Substitutions in a minibinder against a Desulfobulbus peptidase-domain protein

The binder covered a largely hydrophobic helical face, an adjoining strand region and a basic loop on the target, a peptidase S24/S26A/S26B/S26C domain-containing protein from Desulfobulbus sp. All structures and effects on binding were computed, not measured.

Target sequence, possibly one domain of the protein: MTLTEHTKIDCGLHEMASLEGITLQVTGQCMEPVLHDQDRVQVRRQRKYRVGDILAVRLANGQLVCHRLLGKYFWGGNMHFLTCPDNCRQPDGAVIITKIIGKIVTVNGKKLLPKITLSLRLQLFLSFLYYLCRRFFAKIGI

Starting 65-residue minibinder: LPSLIALFLKAAYEYINDQADGDDDDDDDDDDDDDEDIERDMKRTILFQKAFFLVLFYIFYYYLQ

The binder engaged this surface with two helices joined by an acidic loop. Each round made substitutions in the best binder so far, called the reference, and was compared with it.

Round 1 made F48I and Q49F in the second helix. Phe48 had rested against target Phe125, Phe128, Leu129 and Leu132, while Gln49 touched target Tyr73 and Phe74 and hydrogen-bonded to the Phe74 backbone. The pair was predicted to weaken binding greatly. The variant could not be placed reliably, perhaps because it gave up both aromatic packing and a hydrogen bond.

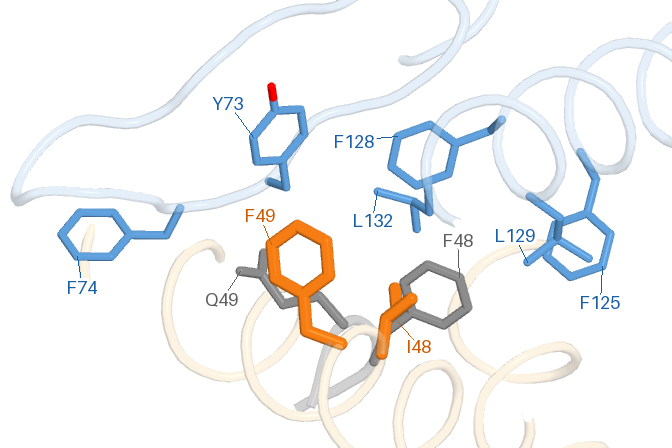
F48I and Q49F (old side chains gray, new orange) with target Tyr73, Phe74, Phe125 and Phe128 (blue). These views use one predicted model apiece and draw its polar contacts as dashes; the text follows the consensus of the predictions, so the two can differ.

Round 2 introduced I16K and D21L in the first helix, where Ile16 met target Phe125 and Asp21 grazed target Arg50. Binding was predicted to weaken. No dependable pose emerged, although lysine probably suited the aromatic neighbor poorly, and leucine removed a negative charge near the basic loop.

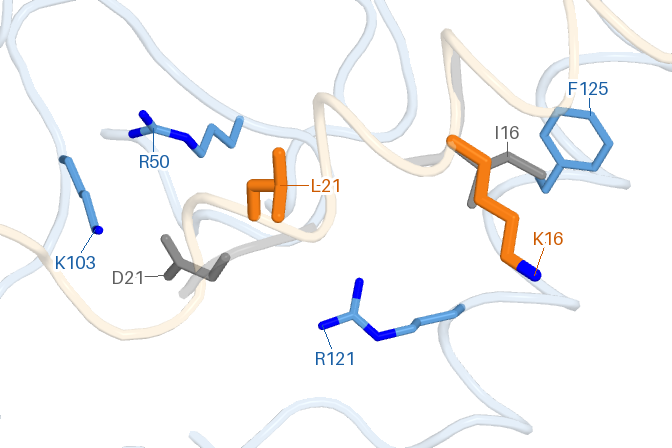
I16K and D21L with target Arg50, Arg121 and Phe125.

In round 3, F8L and Y15A replaced two first-helix aromatics. Phe8 had contacted target Leu129; Tyr15 lay against target Phe125 and Phe128 and hydrogen-bonded to the Lys72 backbone. The prediction was weaker binding, with an uncertain pose. A plausible cause was that alanine could not span the target's helix and strand as tyrosine had.

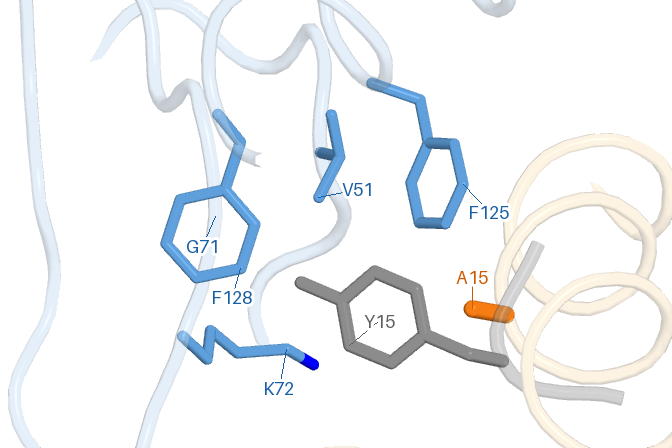
Y15A with target Lys72, Phe125 and Phe128.

Round 4 combined T45V and Q49W. Thr45 had touched target Tyr73 and Met79, one helical turn from Gln49 and its bond to the target's Phe74 backbone. Predicted binding weakened sharply, and the new contacts could not be assigned. Valine roughly preserved threonine's shape, so the bulky tryptophan seemed the likelier cause.

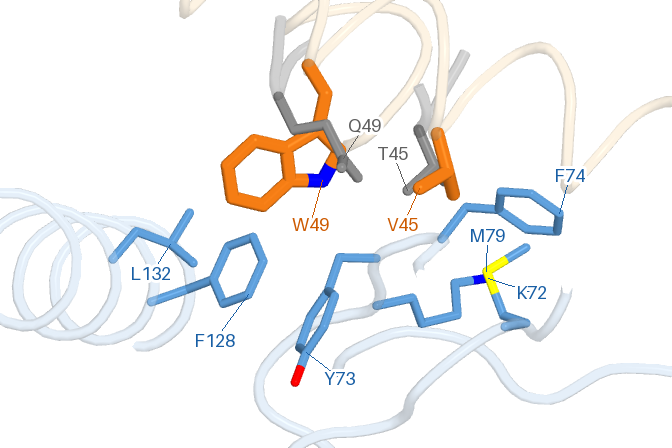
T45V and Q49W with target Tyr73, Phe74 and Met79.

Round 5 tested Q19F and F52D. Gln19, in the first helix, had hydrogen-bonded to target Val51, Lys72 and Arg121; Phe52, in the second, covered target Leu129, Leu132 and Cys133. These substitutions were predicted to weaken binding severely. No trustworthy complex resulted, possibly because burying aspartate on a nonpolar patch is costly.

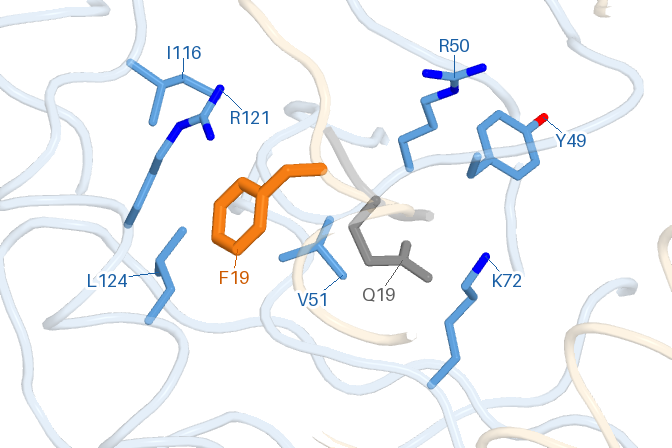
Q19F with target Val51, Lys72 and Arg121.

Round 6 paired D27Y with L56F. Asp27, in the binder's loop, had formed a salt bridge with target Arg50, and Leu56 sat against target Cys133 and Phe136. Weaker binding was predicted. Tyr27 found no stable partner, while Phe56 additionally reached target Phe137 and the binder's Asp21 backbone bonded to Arg50. The larger ring may have fitted less well despite its reach.

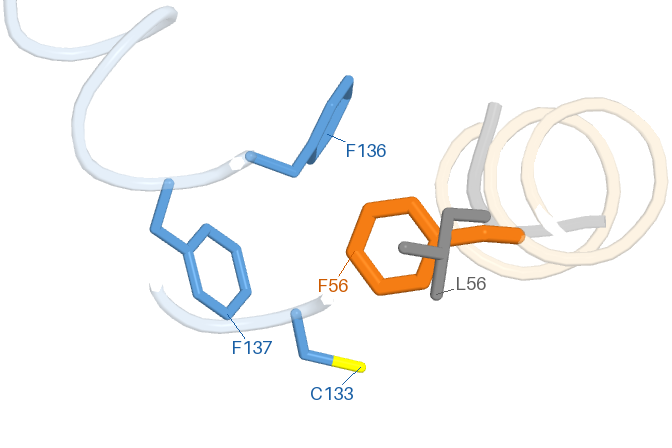
L56F with target Cys133, Phe136 and Phe137.

Round 7 brought F52I and F60M to the second helix, where Phe52 covered the patch around target Leu132 and Phe60 met target Ile140. The pair was predicted to weaken binding and left the pose unresolved. Both replacements were hydrophobic, suggesting that ring size or shape mattered at one site or both.

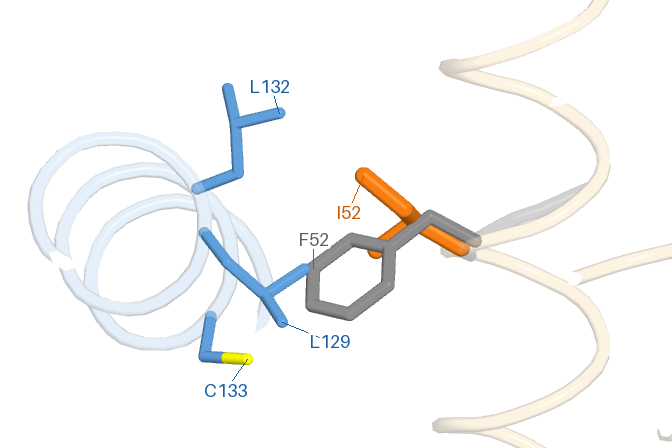
F52I with target Leu129, Leu132 and Cys133.

In round 8, A12L accompanied D21L. Ala12 had faced target Phe125, and Asp21 lay just within reach of target Arg50. Modelled binding weakened, and the variant had no reliable placement. Leucine may have crowded Phe125, although D21L, shared with round 2, could also have been responsible.

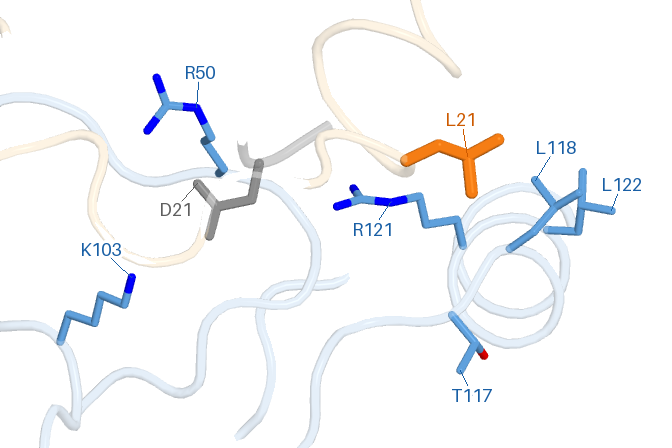
D21L overlaid on the reference pose, with target Arg50, Leu118 and Arg121.

Round 9 made I38D and D41Y early in the second helix. Ile38 had brushed target Arg47, while Asp41 touched target Lys48 and formed a salt bridge with Lys72. A large weakening of binding was predicted. Losing the salt bridge or isoleucine's nonpolar bulk might have contributed, but no credible pose was available to distinguish them.

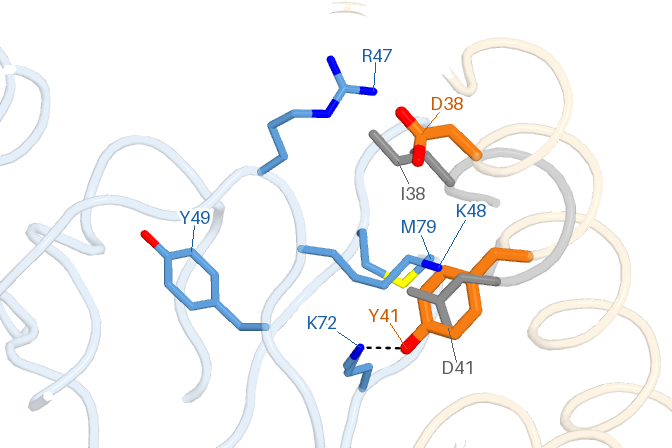
I38D and D41Y with target Arg47, Lys48 and Lys72.

Round 10 joined Y15G to D37L. Tyr15 had linked target Lys72 with Phe125 and Phe128, whereas Asp37 only skimmed target Lys48. The substitutions were predicted to weaken binding, and the interface was poorly defined. As in round 3, removing the tyrosine was a likely cause; glycine may also have destabilized the helix.

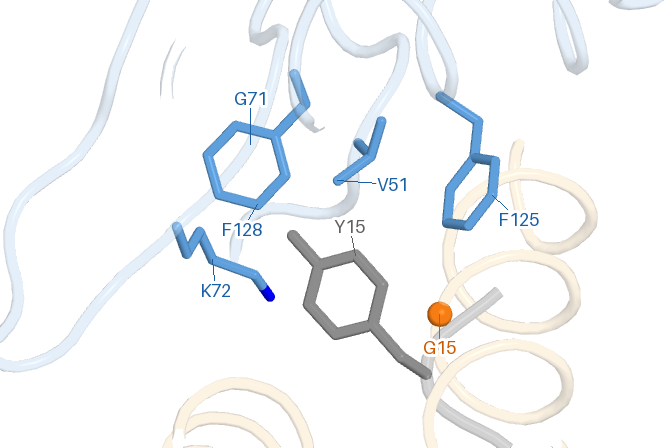
Y15G with target Lys72, Phe125 and Phe128.

Round 11 combined Q19F and D41Y, replacing Gln19's hydrogen-bonding side chain beside target Val51 and Asp41's salt bridge to target Lys72. Predicted binding was essentially unchanged. The binder shifted, setting Phe19 against target Val51, Arg121 and Phe125, while Tyr41 met target Lys48, Tyr49 and Lys72 and bonded to the Tyr49 backbone. New contacts apparently offset those lost, which cast suspicion on F52D and I38D in rounds 5 and 9. The starting design remained the reference.

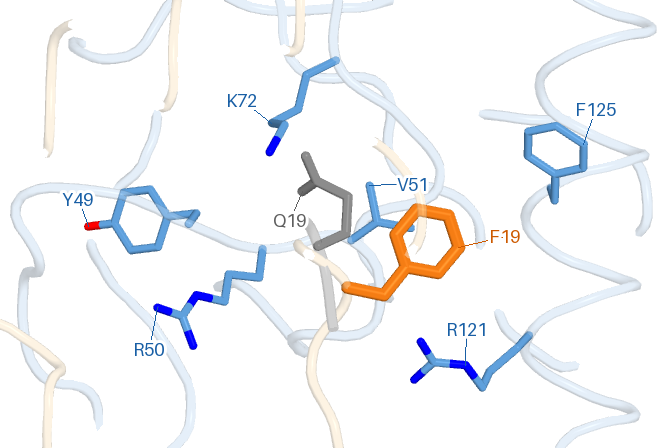
Q19F with target Val51, Arg121 and Phe125.

Round 12 introduced D34E and F52R. Asp34, in the loop, had leaned on target Arg47, and Phe52 on target Leu129, Leu132 and Cys133. Binding was predicted to weaken greatly, with no clear pose. Because D34E conserved its charge, the likelier explanation was another charged residue facing the nonpolar patch.

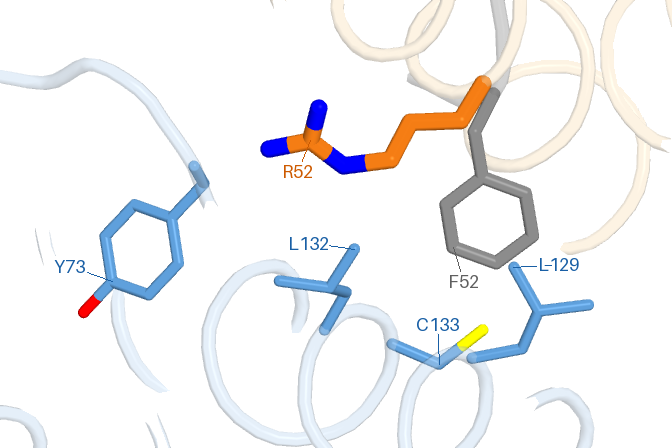
F52R with target Leu129, Leu132 and Cys133.

In round 13, D27S and D37M removed Asp27's salt bridge to target Arg50 and replaced Asp37 at the fringe of target Lys48. Predicted binding held steady, and neither substitution was kept. Ser27 made no lasting contact, while Met37 lay along target Arg47 and Lys48. The salt bridge was presumably either dispensable or compensated by this packing.

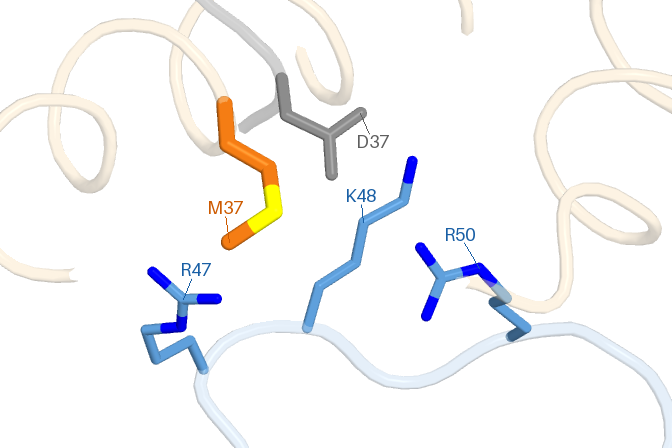
D37M with target Arg47, Lys48 and Arg50.

Round 14 tested Q19N and F53Y. Gln19 had bonded to target Val51, Lys72 and Arg121, and Phe53 contacted target Leu132 and Phe136. The pair was predicted to strengthen binding, and the variant became the reference. Asn19 kept the Val51 and Lys72 bonds but not the one to Arg121, Tyr53 retained the same neighbors, and binder Met42 reached target Met79. A subtly better fit was possible, but the contacts did not clearly explain the gain.

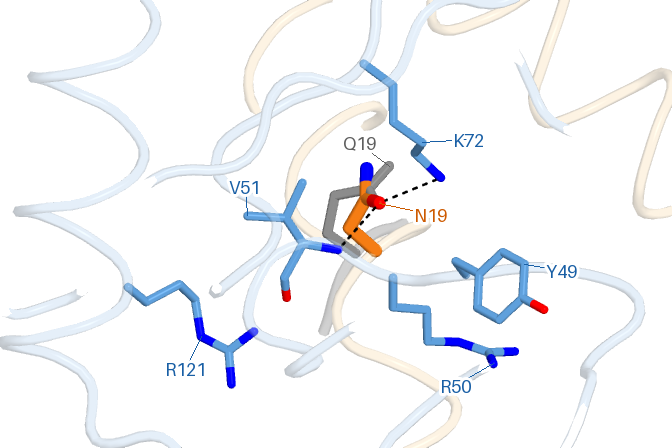
Q19N with target Val51, Lys72 and Arg121.

Round 15 applied T45I and F52M to this reference. Thr45 had touched target Tyr73 and Met79, and Phe52 spanned target Leu129, Leu132 and Cys133. The computed effect was weaker binding. Ile45 added target Lys72, but Met52 held only Leu129, and binder Phe48 and Tyr53 also lost Leu132. Thinner coverage of the target helix probably outweighed the contacts gained.

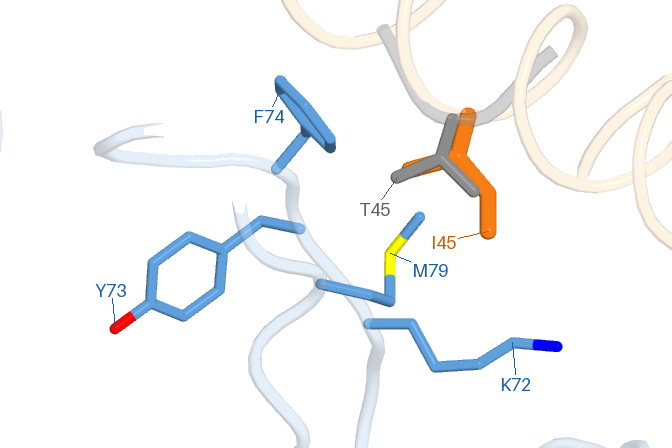
T45I with target Lys72, Tyr73 and Met79.

Round 16 made N19W and Q49L, replacing amides that had bonded to the target backbone at Val51 and Phe74, respectively. Much weaker binding was predicted. Trp19 contacted target Val51, Arg121, Leu124 and Phe125, and Leu49 met target Tyr73 and Leu132, but neither formed a hydrogen bond. Since position 19 had accepted an aromatic in round 11, losing Gln49 seemed the more damaging change.

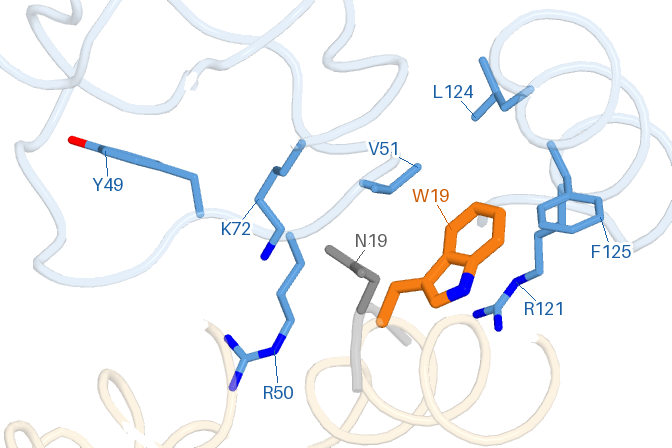
N19W with target Val51, Arg121, Leu124 and Phe125.

Round 17 paired the reversion N19Q with D34S. Asn19 had bonded to target Val51 and Lys72, and Asp34 formed a salt bridge with target Arg47. No appreciable change in binding was predicted, so the reference stood. Gln19 maintained those hydrogen bonds, while Ser34 scarcely reached Arg47. Either amide appeared adequate, hinting that F53Y had contributed in round 14, though no variant isolated it.

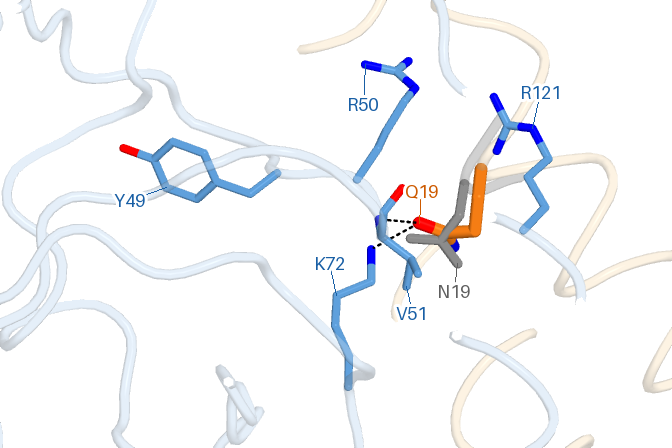
N19Q with target Arg50, Val51 and Lys72.

In round 18, I16Y and D18Q altered the first helix. In the reference, Ile16 touched target Arg121 and Phe125, and the Asp18 backbone bonded to target Lys48. Predicted binding stayed about level, and the pair was not retained. Tyr16 extended to target Leu122 and Gln18 lost the bond, while binder Asp37 gained a salt bridge to Lys48. Gains and losses apparently balanced.

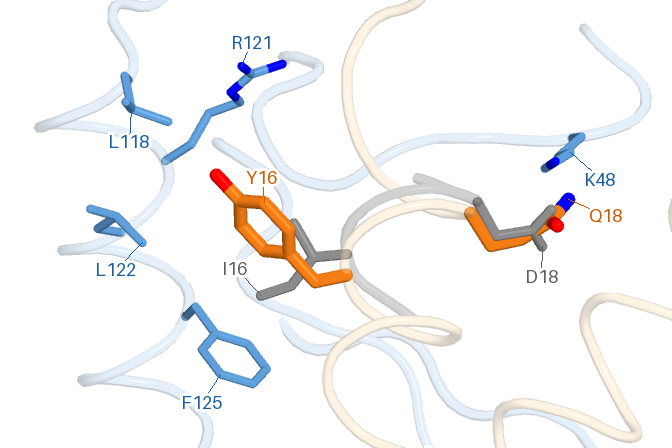
I16Y and D18Q with target Lys48, Arg121, Leu122 and Phe125.

Round 19 combined A12S and D33A. Ala12 had rested on target Phe125, while Asp33, in the loop, had no consistent partner. These substitutions were predicted to strengthen binding and were carried forward. Ser12 stayed against Phe125, which binder Tyr15 regained, and the Ala33 backbone hydrogen-bonded to target Arg47 as binder Asp34 released it. The loop may have settled more favorably, although the two effects could not be separated.

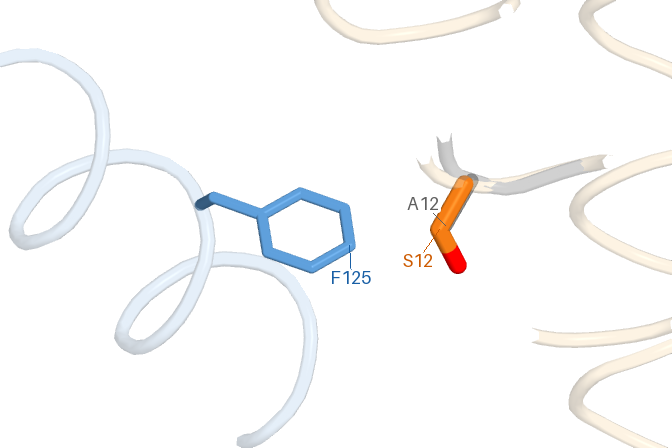
A12S with target Phe125.

The best design came from round 19, carried A12S, Q19N, D33A and F53Y, and was predicted to bind far more strongly than the start. Its modelled interface was moderately confident.

Final sequence: LPSLIALFLKASYEYINDNADGDDDDDDDDDDADDEDIERDMKRTILFQKAFYLVLFYIFYYYLQ

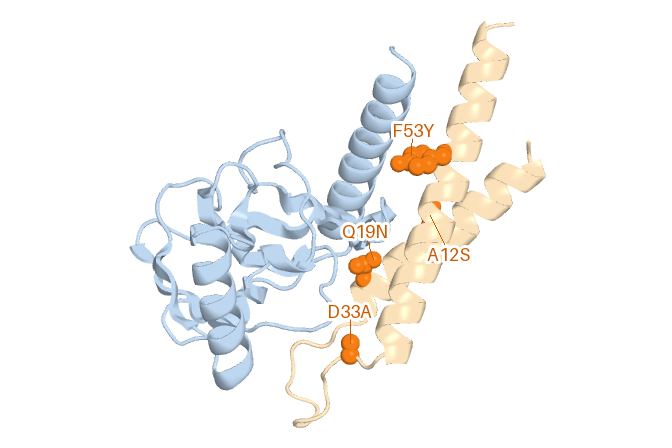
The final complex, with the target pale blue, the binder pale orange and side chains differing from the start as orange spheres.

Overall, the predictions favored aromatic coverage of the target's helical face from Phe125 to Ile140, supplied by binder Phe8, Tyr15, Phe48, Phe52, Tyr53 and Phe60, with leucine at position 56 and a small residue at 12. Beside this face they favored hydrogen bonds to the target backbone: Gln49 to Phe74, Tyr15 to Lys72, and an amide at position 19 to Val51. Contacts with the basic loop were more adaptable. The best design kept binder Ile38 and Asp41 there, but the acids at positions 18, 27, 33, 34 and 37 could each be replaced in some combination without predicted loss.

Because substitutions came in pairs, these preferences remained inferences. The changes most consistently disfavored were replacing Gln49 with a hydrophobic residue, truncating Tyr15, and exchanging Phe52 for a nonaromatic side chain, above all a charged one.